Antibody substitutions against a Christensenella hemerythrin family protein

The target, a hemerythrin family protein from Christensenella (possibly one domain of it): MIDSEHRQLFQAISNLLDACSQGKGRTQIETTIQFLNNYVGKHFSGEERLQMESKYSDYPAHKRFRDGYKQKMAQVTNELTVNGVNVSSVDKVNEAAGLLVAHIHTEDKRLA

The starting antibody Fv, numbered sequentially along each chain: VH: EVQLLQSGAELVRPGALVKLSCKASGFIYSGNFIHWVKQRPEQGLEWFGWIILRYGVPIYDPKFQGKASITADTSSNTAYLQLSSLTSEDTAVYYCAGQQLIGTGLQYWGQGTSVTVSS VL: DVLMTQTPLSLPVSLGDQASISCRSSQSVDEKNTLTFFEWYLQKPGQSPKLLIYKISNRASGVPDRFSGSGSGTDFTLKISRVEAEDLGVYYCFQFRNGLGTFGGGTKLEIK

A model of the two together, with the target as the first chain:
Amino acid sequence: MIDSEHRQLFQAISNLLDACSQGKGRTQIETTIQFLNNYVGKHFSGEERLQMESKYSDYPAHKRFRDGYKQKMAQVTNELTVNGVNVSSVDKVNEAAGLLVAHIHTEDKRLA
Amino acid sequence: EVQLLQSGAELVRPGALVKLSCKASGFIYSGNFIHWVKQRPEQGLEWFGWIILRYGVPIYDPKFQGKASITADTSSNTAYLQLSSLTSEDTAVYYCAGQQLIGTGLQYWGQGTSVTVSS
Amino acid sequence: DVLMTQTPLSLPVSLGDQASISCRSSQSVDEKNTLTFFEWYLQKPGQSPKLLIYKISNRASGVPDRFSGSGSGTDFTLKISRVEAEDLGVYYCFQFRNGLGTFGGGTKLEIK
């Protein structure tokens, strides 16, 4: 279910934000990032497949958002891996969380 | 020091348009979230929308869609609220409220902007 | 649409009393397919609202430990263990659910 995947994605981002703010060890942060990146990739691939099969008219705009979000998560992953936890890396995680919330809102309107 | 500074009071006629501002400063994180809250005289708080300041992406309560337009100028860290087709129902104090990290609540509040719609 | 019902509407107390304010949501914050946050705010006369509690039970910075939040599902409670004069005002619960926020109707805490 798409909504169940949304909750799992947000929980992973929330855990990442909590881990970053608490200064948890590098291994735990990296494990959480890998988990999140896998879920984002799987979730957006599933959405893209459904939209292509239904010939969804807004597909190009939604694909642009999804590709941009994947690219942002790659930047966050690299930032945390190379530079560790700092103001810039936490800011990028927070931006990704905000964009995901906006995406979930859009999905709710389509289901309603 | 984190601050949200709102524009001054407005006295406007019915049917007019007004644009309010909310300038954010002192935030540690650039991915700020600005929410807008309405409070009519002697009434409770009514949330009606938010914006991701960096990206200019607004979300609205459906009841306010068409009435309210929320925008942002990322170069000045300023959110805007535009209200159109004003009526007496729009007479209220309008607050902006901010959070630096999603899920941590609306920690920072502007002083409020009073809008009075009178004929 | 989310409905947030606060009780009581007015709560007269003596200084030093314990106070308890209830909030009921029409939509569960524990629903596994939703992304939601629950918060408490205080607005003193002539002032902007102030965050007291976020994520149900976390006190915001500078909030005294006599304030505590609890609850789950649809039922939430704010408790003040020993009411002081500075605690007087109107208390609001708030739910941010899938990108949309809803305030409760408010509870006025006042000296009898």

All structures and changes in binding described here are computed predictions, not measurements.

1. Q: With VH tyrosine 55 to histidine, isoleucine 59 to proline and isoleucine 102 to serine, is predicted binding stronger or weaker? A: Weaker. The substitutions remove hydrophobic surface from CDR-H2 and CDR-H3, but neither this candidate nor the starting design can be placed reliably on the target, so contacts offer no explanation. The starting design remains the baseline.

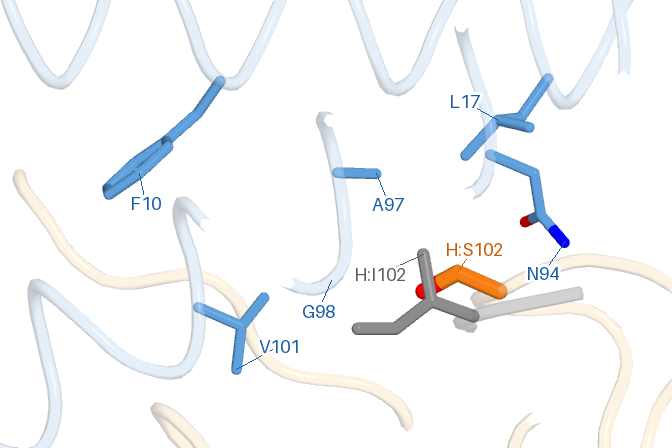
VH isoleucine 102 to serine near target Leu17, Asn94 and Val101, with the old side chain gray, the new one orange and target residues blue. Each close-up shows one of several predicted models, with close polar atoms joined by dashes; the text counts only contacts that most of the models share.

2. Q: Could VH glycine 31 to isoleucine weaken the modelled interaction? A: Yes, it likely does. A branched side chain restricts a flexible point in CDR-H1, though without a trustworthy pose the cause stays open. Gly31 is kept.

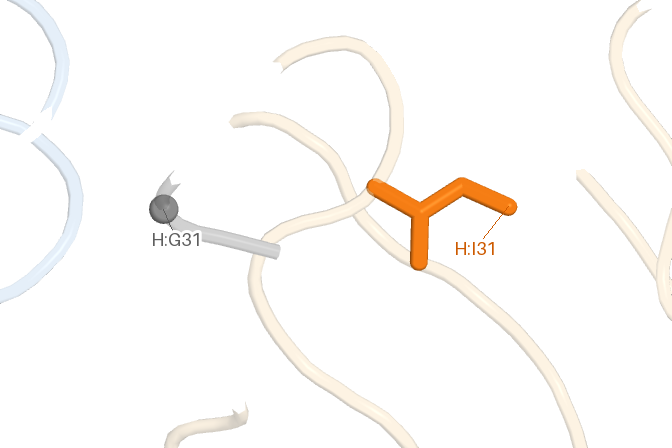
VH glycine 31 to isoleucine, with the old binder laid onto the new pose and no target residue close enough to draw.

3. Q: Would VH serine 30 to tyrosine be expected to bind less well than the baseline? A: Yes, less well. This puts a large ring in place of a small polar group in CDR-H1. The placement is still too uncertain to interpret, and the baseline stands.

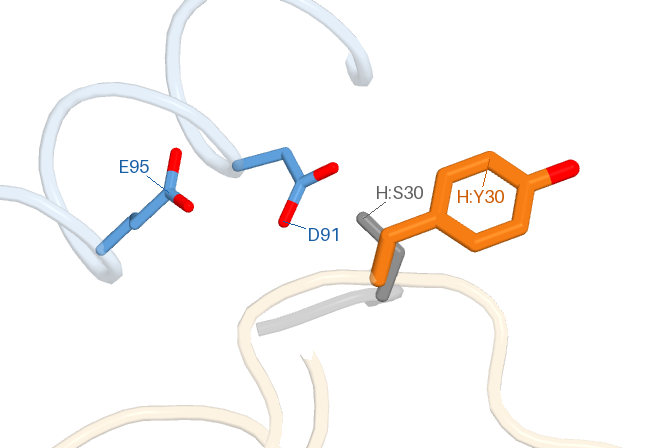
VH serine 30 to tyrosine beside target Asp91 and Glu95.

4. Q: Is predicted binding stronger or weaker with VH isoleucine 28 to leucine, VH tyrosine 29 to glycine and VL leucine 35 to asparagine? A: Weaker. CDR-H1 loses an aromatic ring and CDR-L1 a hydrophobic side chain, but again there is no dependable complex to show what matters. All three are dropped.

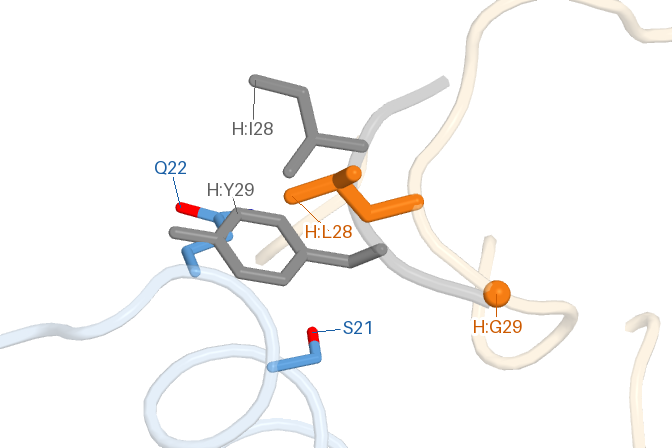
VH isoleucine 28 to leucine and tyrosine 29 to glycine near target Ser21 and Gln22, with the old binder laid onto the new pose.

5. Q: Could VH serine 30 to asparagine, VH glycine 103 to tryptophan and VL asparagine 33 to glycine weaken the interaction? A: Unlikely; they are predicted to strengthen it greatly, and a well-defined pose appears. VH Asn30 rests against target Asp91 and hydrogen-bonds to it through both backbone and side chain. VH Trp103, in CDR-H3, covers target Leu17, Ser21 and Val90, a largely nonpolar patch suited to a broad ring. The backbone of VL Gly33, in CDR-L1, hydrogen-bonds to target Gln11. This candidate cannot apportion the credit, and all three enter the new baseline.

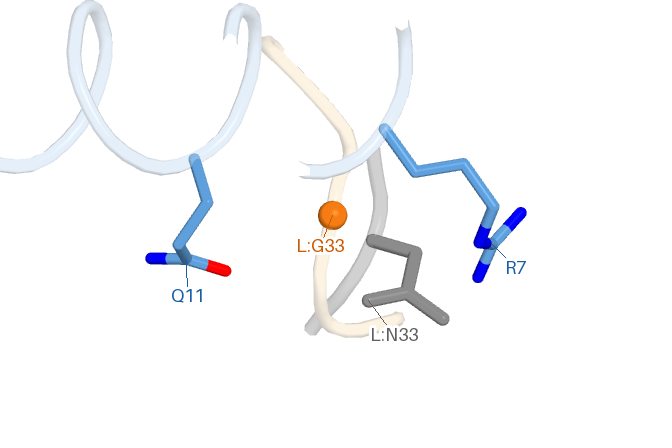
VL asparagine 33 to glycine near target Arg7 and Gln11, with the old binder laid onto the new pose.

6. Q: Would VH tyrosine 29 to serine, isoleucine 52 to valine and arginine 54 to histidine lower predicted binding? A: No, it stays about the same. VH Ser29 gives up the tyrosine's contact with target Val90 but adds a hydrogen bond to target Asp91. In CDR-H2, Val52 meets target Gly98 and Leu99 as isoleucine did, while His54 only grazes target Glu95, where arginine formed a salt bridge. VH Asn30 and Tyr55 each lose a hydrogen bond, and Tyr55 reaches target Phe65. Gains may offset losses, or these exchanges may matter little. The baseline is unchanged.

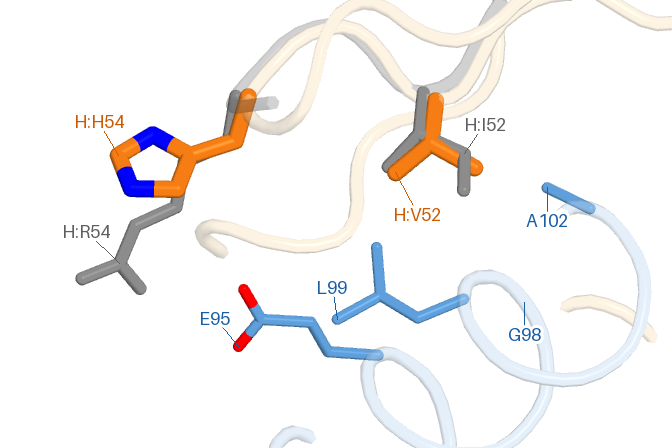
VH isoleucine 52 to valine and arginine 54 to histidine beside target Glu95, Gly98 and Leu99.

7. Q: Do VH isoleucine 102 to glycine, VL glycine 33 to serine and VL threonine 34 to alanine make modelled binding stronger or weaker? A: Much weaker, and the pose becomes unreliable. In the baseline, VH Ile102 lies against target Leu17 and bonds through its backbone to target Asn94. VL Gly33 bonds to target Gln11, and VL Thr34 brushes target Phe10 and Ser14. Stripping the side chain from VH 102 is a plausible cause, but is not tested alone here. None is kept.

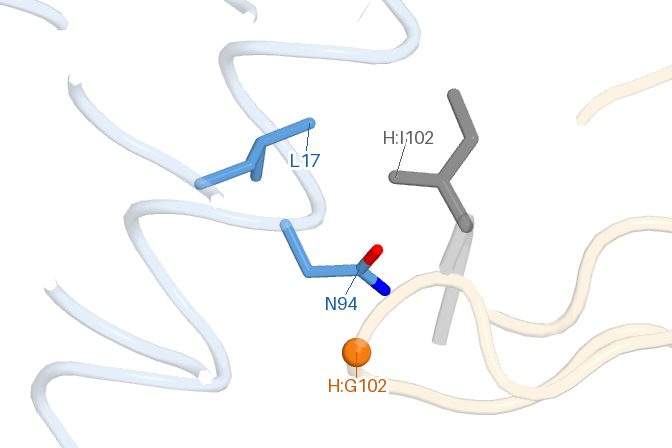
VH isoleucine 102 to glycine near target Leu17 and Asn94, with the candidate laid onto the baseline pose.

8. Q: Could VH valine 57 to glutamine, VH tryptophan 103 to threonine and VL asparagine 98 to leucine weaken the predicted interaction? A: Yes, they likely do. VH Thr103 only skims target Ser14, Leu17 and Asp18, leaving the tryptophan's patch largely uncovered. VH Gln57 loses valine's faint contact with target Ala102. VL Leu98, in CDR-L3, keeps the backbone bond to target His105 but trades target Phe10 for Ile2. The missing ring may explain much of the loss, though the effects are mixed. The baseline holds.

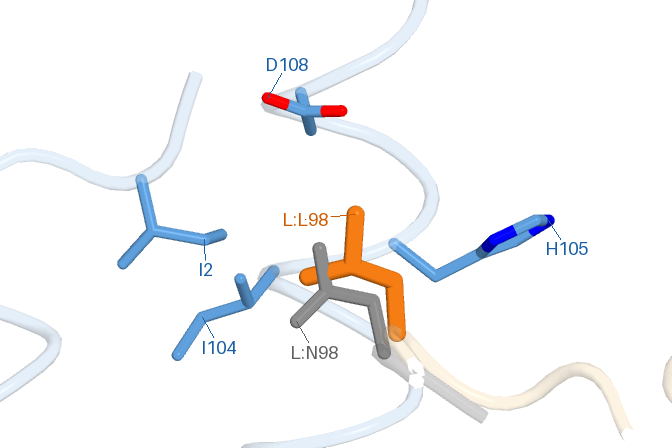
VL asparagine 98 to leucine near target Ile2, Ile104, His105 and Asp108, with the old binder laid onto the new pose.

9. Q: Would VH valine 57 to isoleucine be expected to bind less well than the baseline? A: No, about as well. Valine lightly touches target Ala102, and the extra carbon adds only a glancing contact with target Leu99, which suggests a position at the rim of the interface. Val57 stays for now.

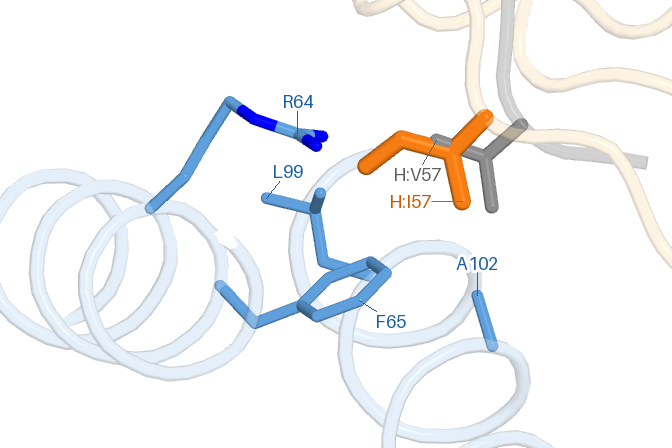
VH valine 57 to isoleucine near target Arg64, Phe65, Leu99 and Ala102.

10. Q: Pick the word for predicted binding after VH isoleucine 102 to glutamate: stronger or weaker? A: Weaker, by a wide margin, with no credible pose left. This substitution comes alone, so the position itself matters. Isoleucine sits against target Leu17, and a carboxylate there would probably lose its water without finding a compensating charge. Ile102 is retained.

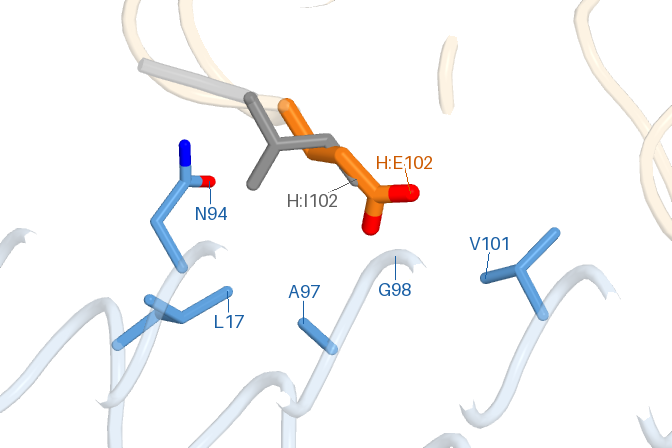
VH isoleucine 102 to glutamate among target Leu17, Asn94, Ala97, Gly98 and Val101.

11. Q: Could VH tryptophan 103 to threonine, on its own, weaken the modelled interaction? A: Yes, it likely does. Threonine settles against target Ser14 instead of spanning Leu17, Ser21 and Val90. As in candidate 8, VH Asn30 loses its side-chain bond to target Asp91 and VH Ile59 leaves target Val101. New contacts, including a salt bridge from VH Arg54 to target Asp91, do not compensate. The large ring appears to help seat the whole antibody, and it stays.

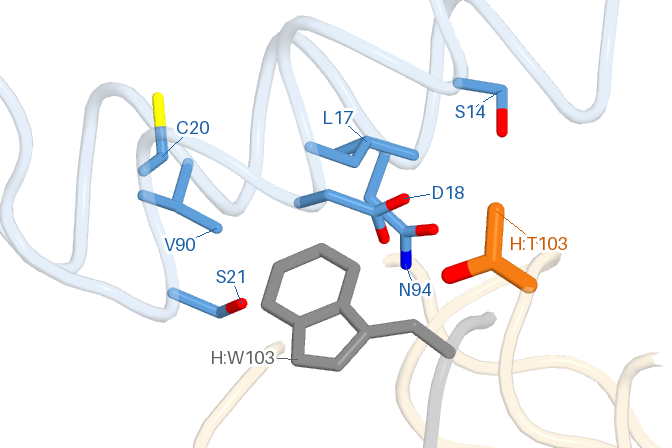
VH tryptophan 103 to threonine near target Ser14, Leu17, Ser21 and Val90.

12. Q: Would VH isoleucine 52 to phenylalanine reduce predicted binding? A: No, it is about equal. The ring keeps target Gly98 and Leu99 and also reaches Glu95, while VH Asn30 fits less closely against target Asp91. Together with the valine in candidate 6, this suggests that the site accepts hydrophobic side chains of several sizes. The baseline keeps Ile52.

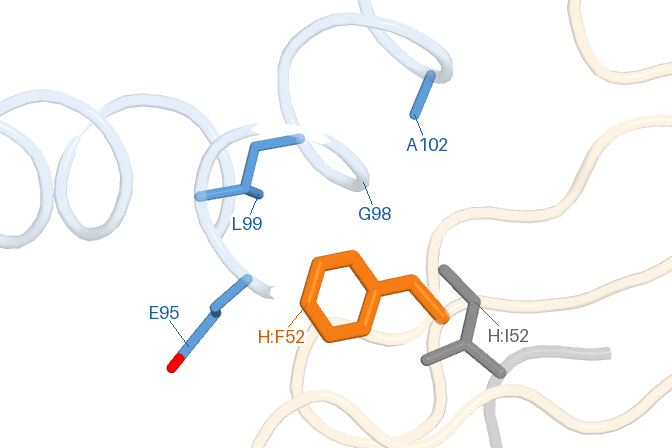
VH isoleucine 52 to phenylalanine beside target Glu95, Gly98, Leu99 and Ala102.

13. Q: Is binding expected to be stronger or weaker with VH asparagine 30 to phenylalanine, VH isoleucine 102 to proline and VL lysine 55 to serine? A: Far weaker, and the model can no longer place the antibody with certainty. Phenylalanine cannot supply the side-chain bond from VH Asn30 to target Asp91. Proline lacks an amide hydrogen and constrains the backbone that bonds to target Asn94. Serine, in CDR-L2, may be too short to reach target Ser21 as lysine does. Any of these could contribute, and all are discarded.

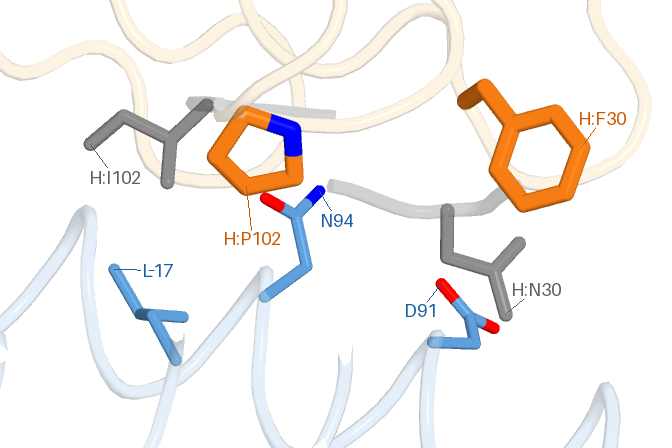
VH asparagine 30 to phenylalanine and isoleucine 102 to proline near target Leu17, Asp91 and Asn94, with the candidate laid onto the baseline pose.

14. Q: Could VH asparagine 32 to phenylalanine, valine 57 to isoleucine and leucine 101 to glycine weaken the interaction? A: Unlikely; the prediction is that they strengthen it. The contacts do not explain why. VH 32 has no consistent target partner before or after, and Ile57 remains peripheral, having made little difference alone. VH Gly101 gives up leucine's packing against target Val90 and Asn94, just brushing the latter. VH Asn30 loses its side-chain bond to target Asp91 and gains contact with Glu95. A better fit of the loops is one possibility. All three pass into the new baseline.

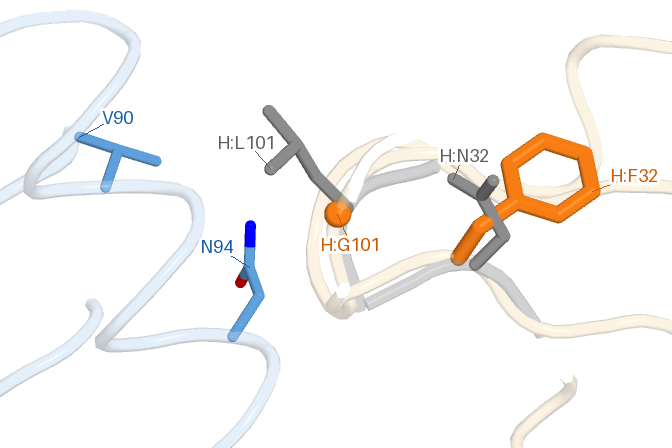
VH leucine 101 to glycine and asparagine 32 to phenylalanine near target Val90 and Asn94.

15. Q: Would VH tyrosine 55 to leucine, VH glycine 101 to threonine and VL lysine 55 to arginine be predicted to bind less well than the baseline? A: Yes, less well. VH Leu55 still lies against target Glu95 and Leu99 but loses the tyrosine's hydrogen bonds to Lys72 and Glu95. VL Arg55 only grazes target Ser21 and Gln22, whereas lysine bonded to Ser21 and formed a salt bridge with Asp18. VH Thr101 and nearby residues gain contacts with target Asn94, but the lost polar interactions may outweigh them. None is carried forward.

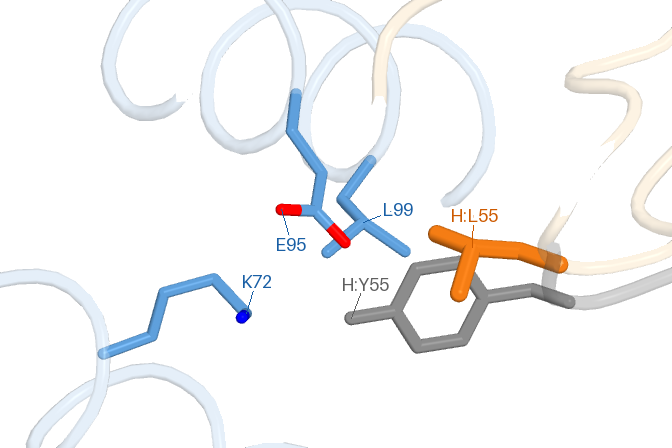
VH tyrosine 55 to leucine beside target Lys72, Glu95 and Leu99.

16. Q: With VH isoleucine 59 to methionine, VL leucine 35 to phenylalanine and VL glycine 99 to lysine, is predicted binding stronger or weaker? A: Much weaker, with no dependable pose. In the baseline, VH Ile59 meets target Val101, Ala102 and His105, VL Leu35 nestles against target Phe10, Ile13 and Ser14, and VL Gly99 just reaches target Val101 and His105. Longer or bulkier side chains may crowd these sites, though no single one can be blamed. The baseline stands.

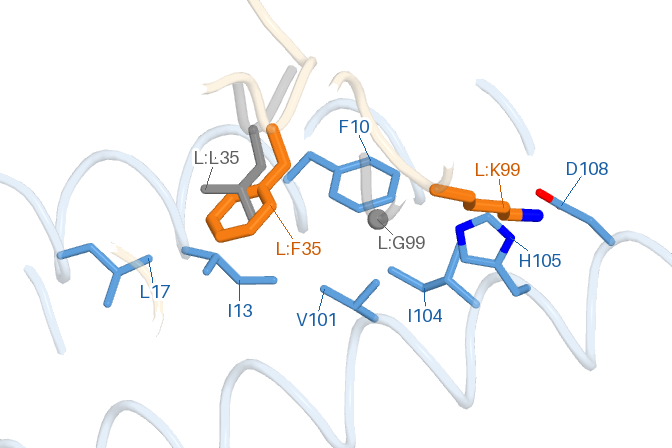
VL leucine 35 to phenylalanine and glycine 99 to lysine near target Phe10, Ile13, Val101 and His105, with the candidate laid onto the baseline pose.

17. Q: Could VH isoleucine 102 to phenylalanine weaken the modelled interaction? A: Unlikely; it should strengthen it. Phenylalanine preserves the contact with target Leu17 and the backbone bond to Asn94, and extends to target Ala97, Gly98 and Val101. The small alanine and glycine probably leave a nonpolar hollow that the ring fills better. This fits the poorer predictions for candidates carrying serine, glycine, glutamate or proline here. Phe102 joins the baseline.

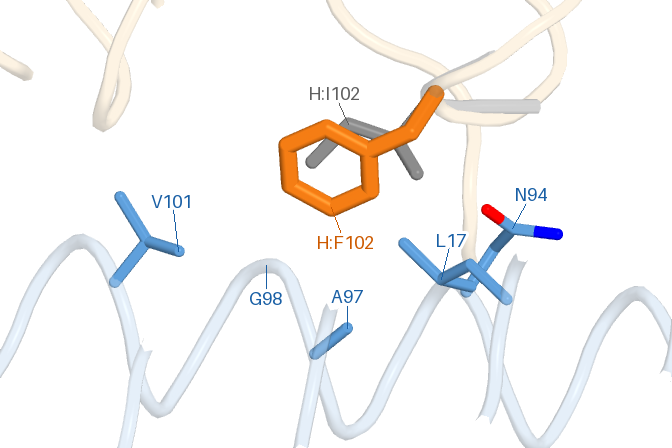
VH isoleucine 102 to phenylalanine among target Leu17, Asn94, Ala97, Gly98 and Val101.

Candidate 17 is the best design overall, with a well-defined modelled interface and far stronger predicted binding than the start. It carries VH Asn30, Phe32, Ile57, Gly101, Phe102 and Trp103, and VL Gly33.

Its sequence: VH: EVQLLQSGAELVRPGALVKLSCKASGFIYNGFFIHWVKQRPEQGLEWFGWIILRYGIPIYDPKFQGKASITADTSSNTAYLQLSSLTSEDTAVYYCAGQQGFWTGLQYWGQGTSVTVSS VL: DVLMTQTPLSLPVSLGDQASISCRSSQSVDEKGTLTFFEWYLQKPGQSPKLLIYKISNRASGVPDRFSGSGSGTDFTLKISRVEAEDLGVYYCFQFRNGLGTFGGGTKLEIK

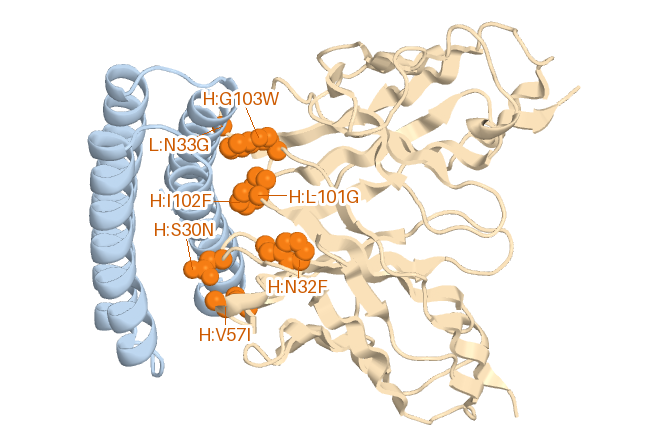
The final complex, with the target pale blue, the antibody pale orange and side chains that differ from the start as orange spheres.

On this helical face of the target, the predictions favor large aromatic side chains in CDR-H3. VH Phe102 covers target Leu17, Ala97, Gly98 and Val101, and VH Trp103 covers target Leu17, Cys20, Ser21 and Val90. These are the best-supported choices, since each position is tested alone. Aliphatic residues extend the contact: VL Leu35 against target Phe10, Ile13, Ser14 and Leu17, and VH Ile59 against target Ala102 and His105. VH 52 tolerates several hydrophobic sizes, and VH 57 accepts valine or isoleucine.

Around this core, the modelled interface relies on polar partners, whose individual worth is less certain. Target Asp91 hydrogen-bonds to VH Gln100 and the backbone of VH Asn30 and Gly31. VH Tyr55 bonds to target Lys72 and Glu95, and VL Lys55 to target Ser21. VL Glu31 pairs with target Arg7, while the backbones of VL Gly33 and Asn98 bond to target Gln11 and His105.

The predictions disfavor negative charge at VH 102 and a small side chain such as threonine at VH 103. Evidence from combined substitutions also counts, more tentatively, against glycine, serine or proline at VH 102, added bulk at VL 35 and VL 99, and replacing VH Tyr55 or VL Lys55.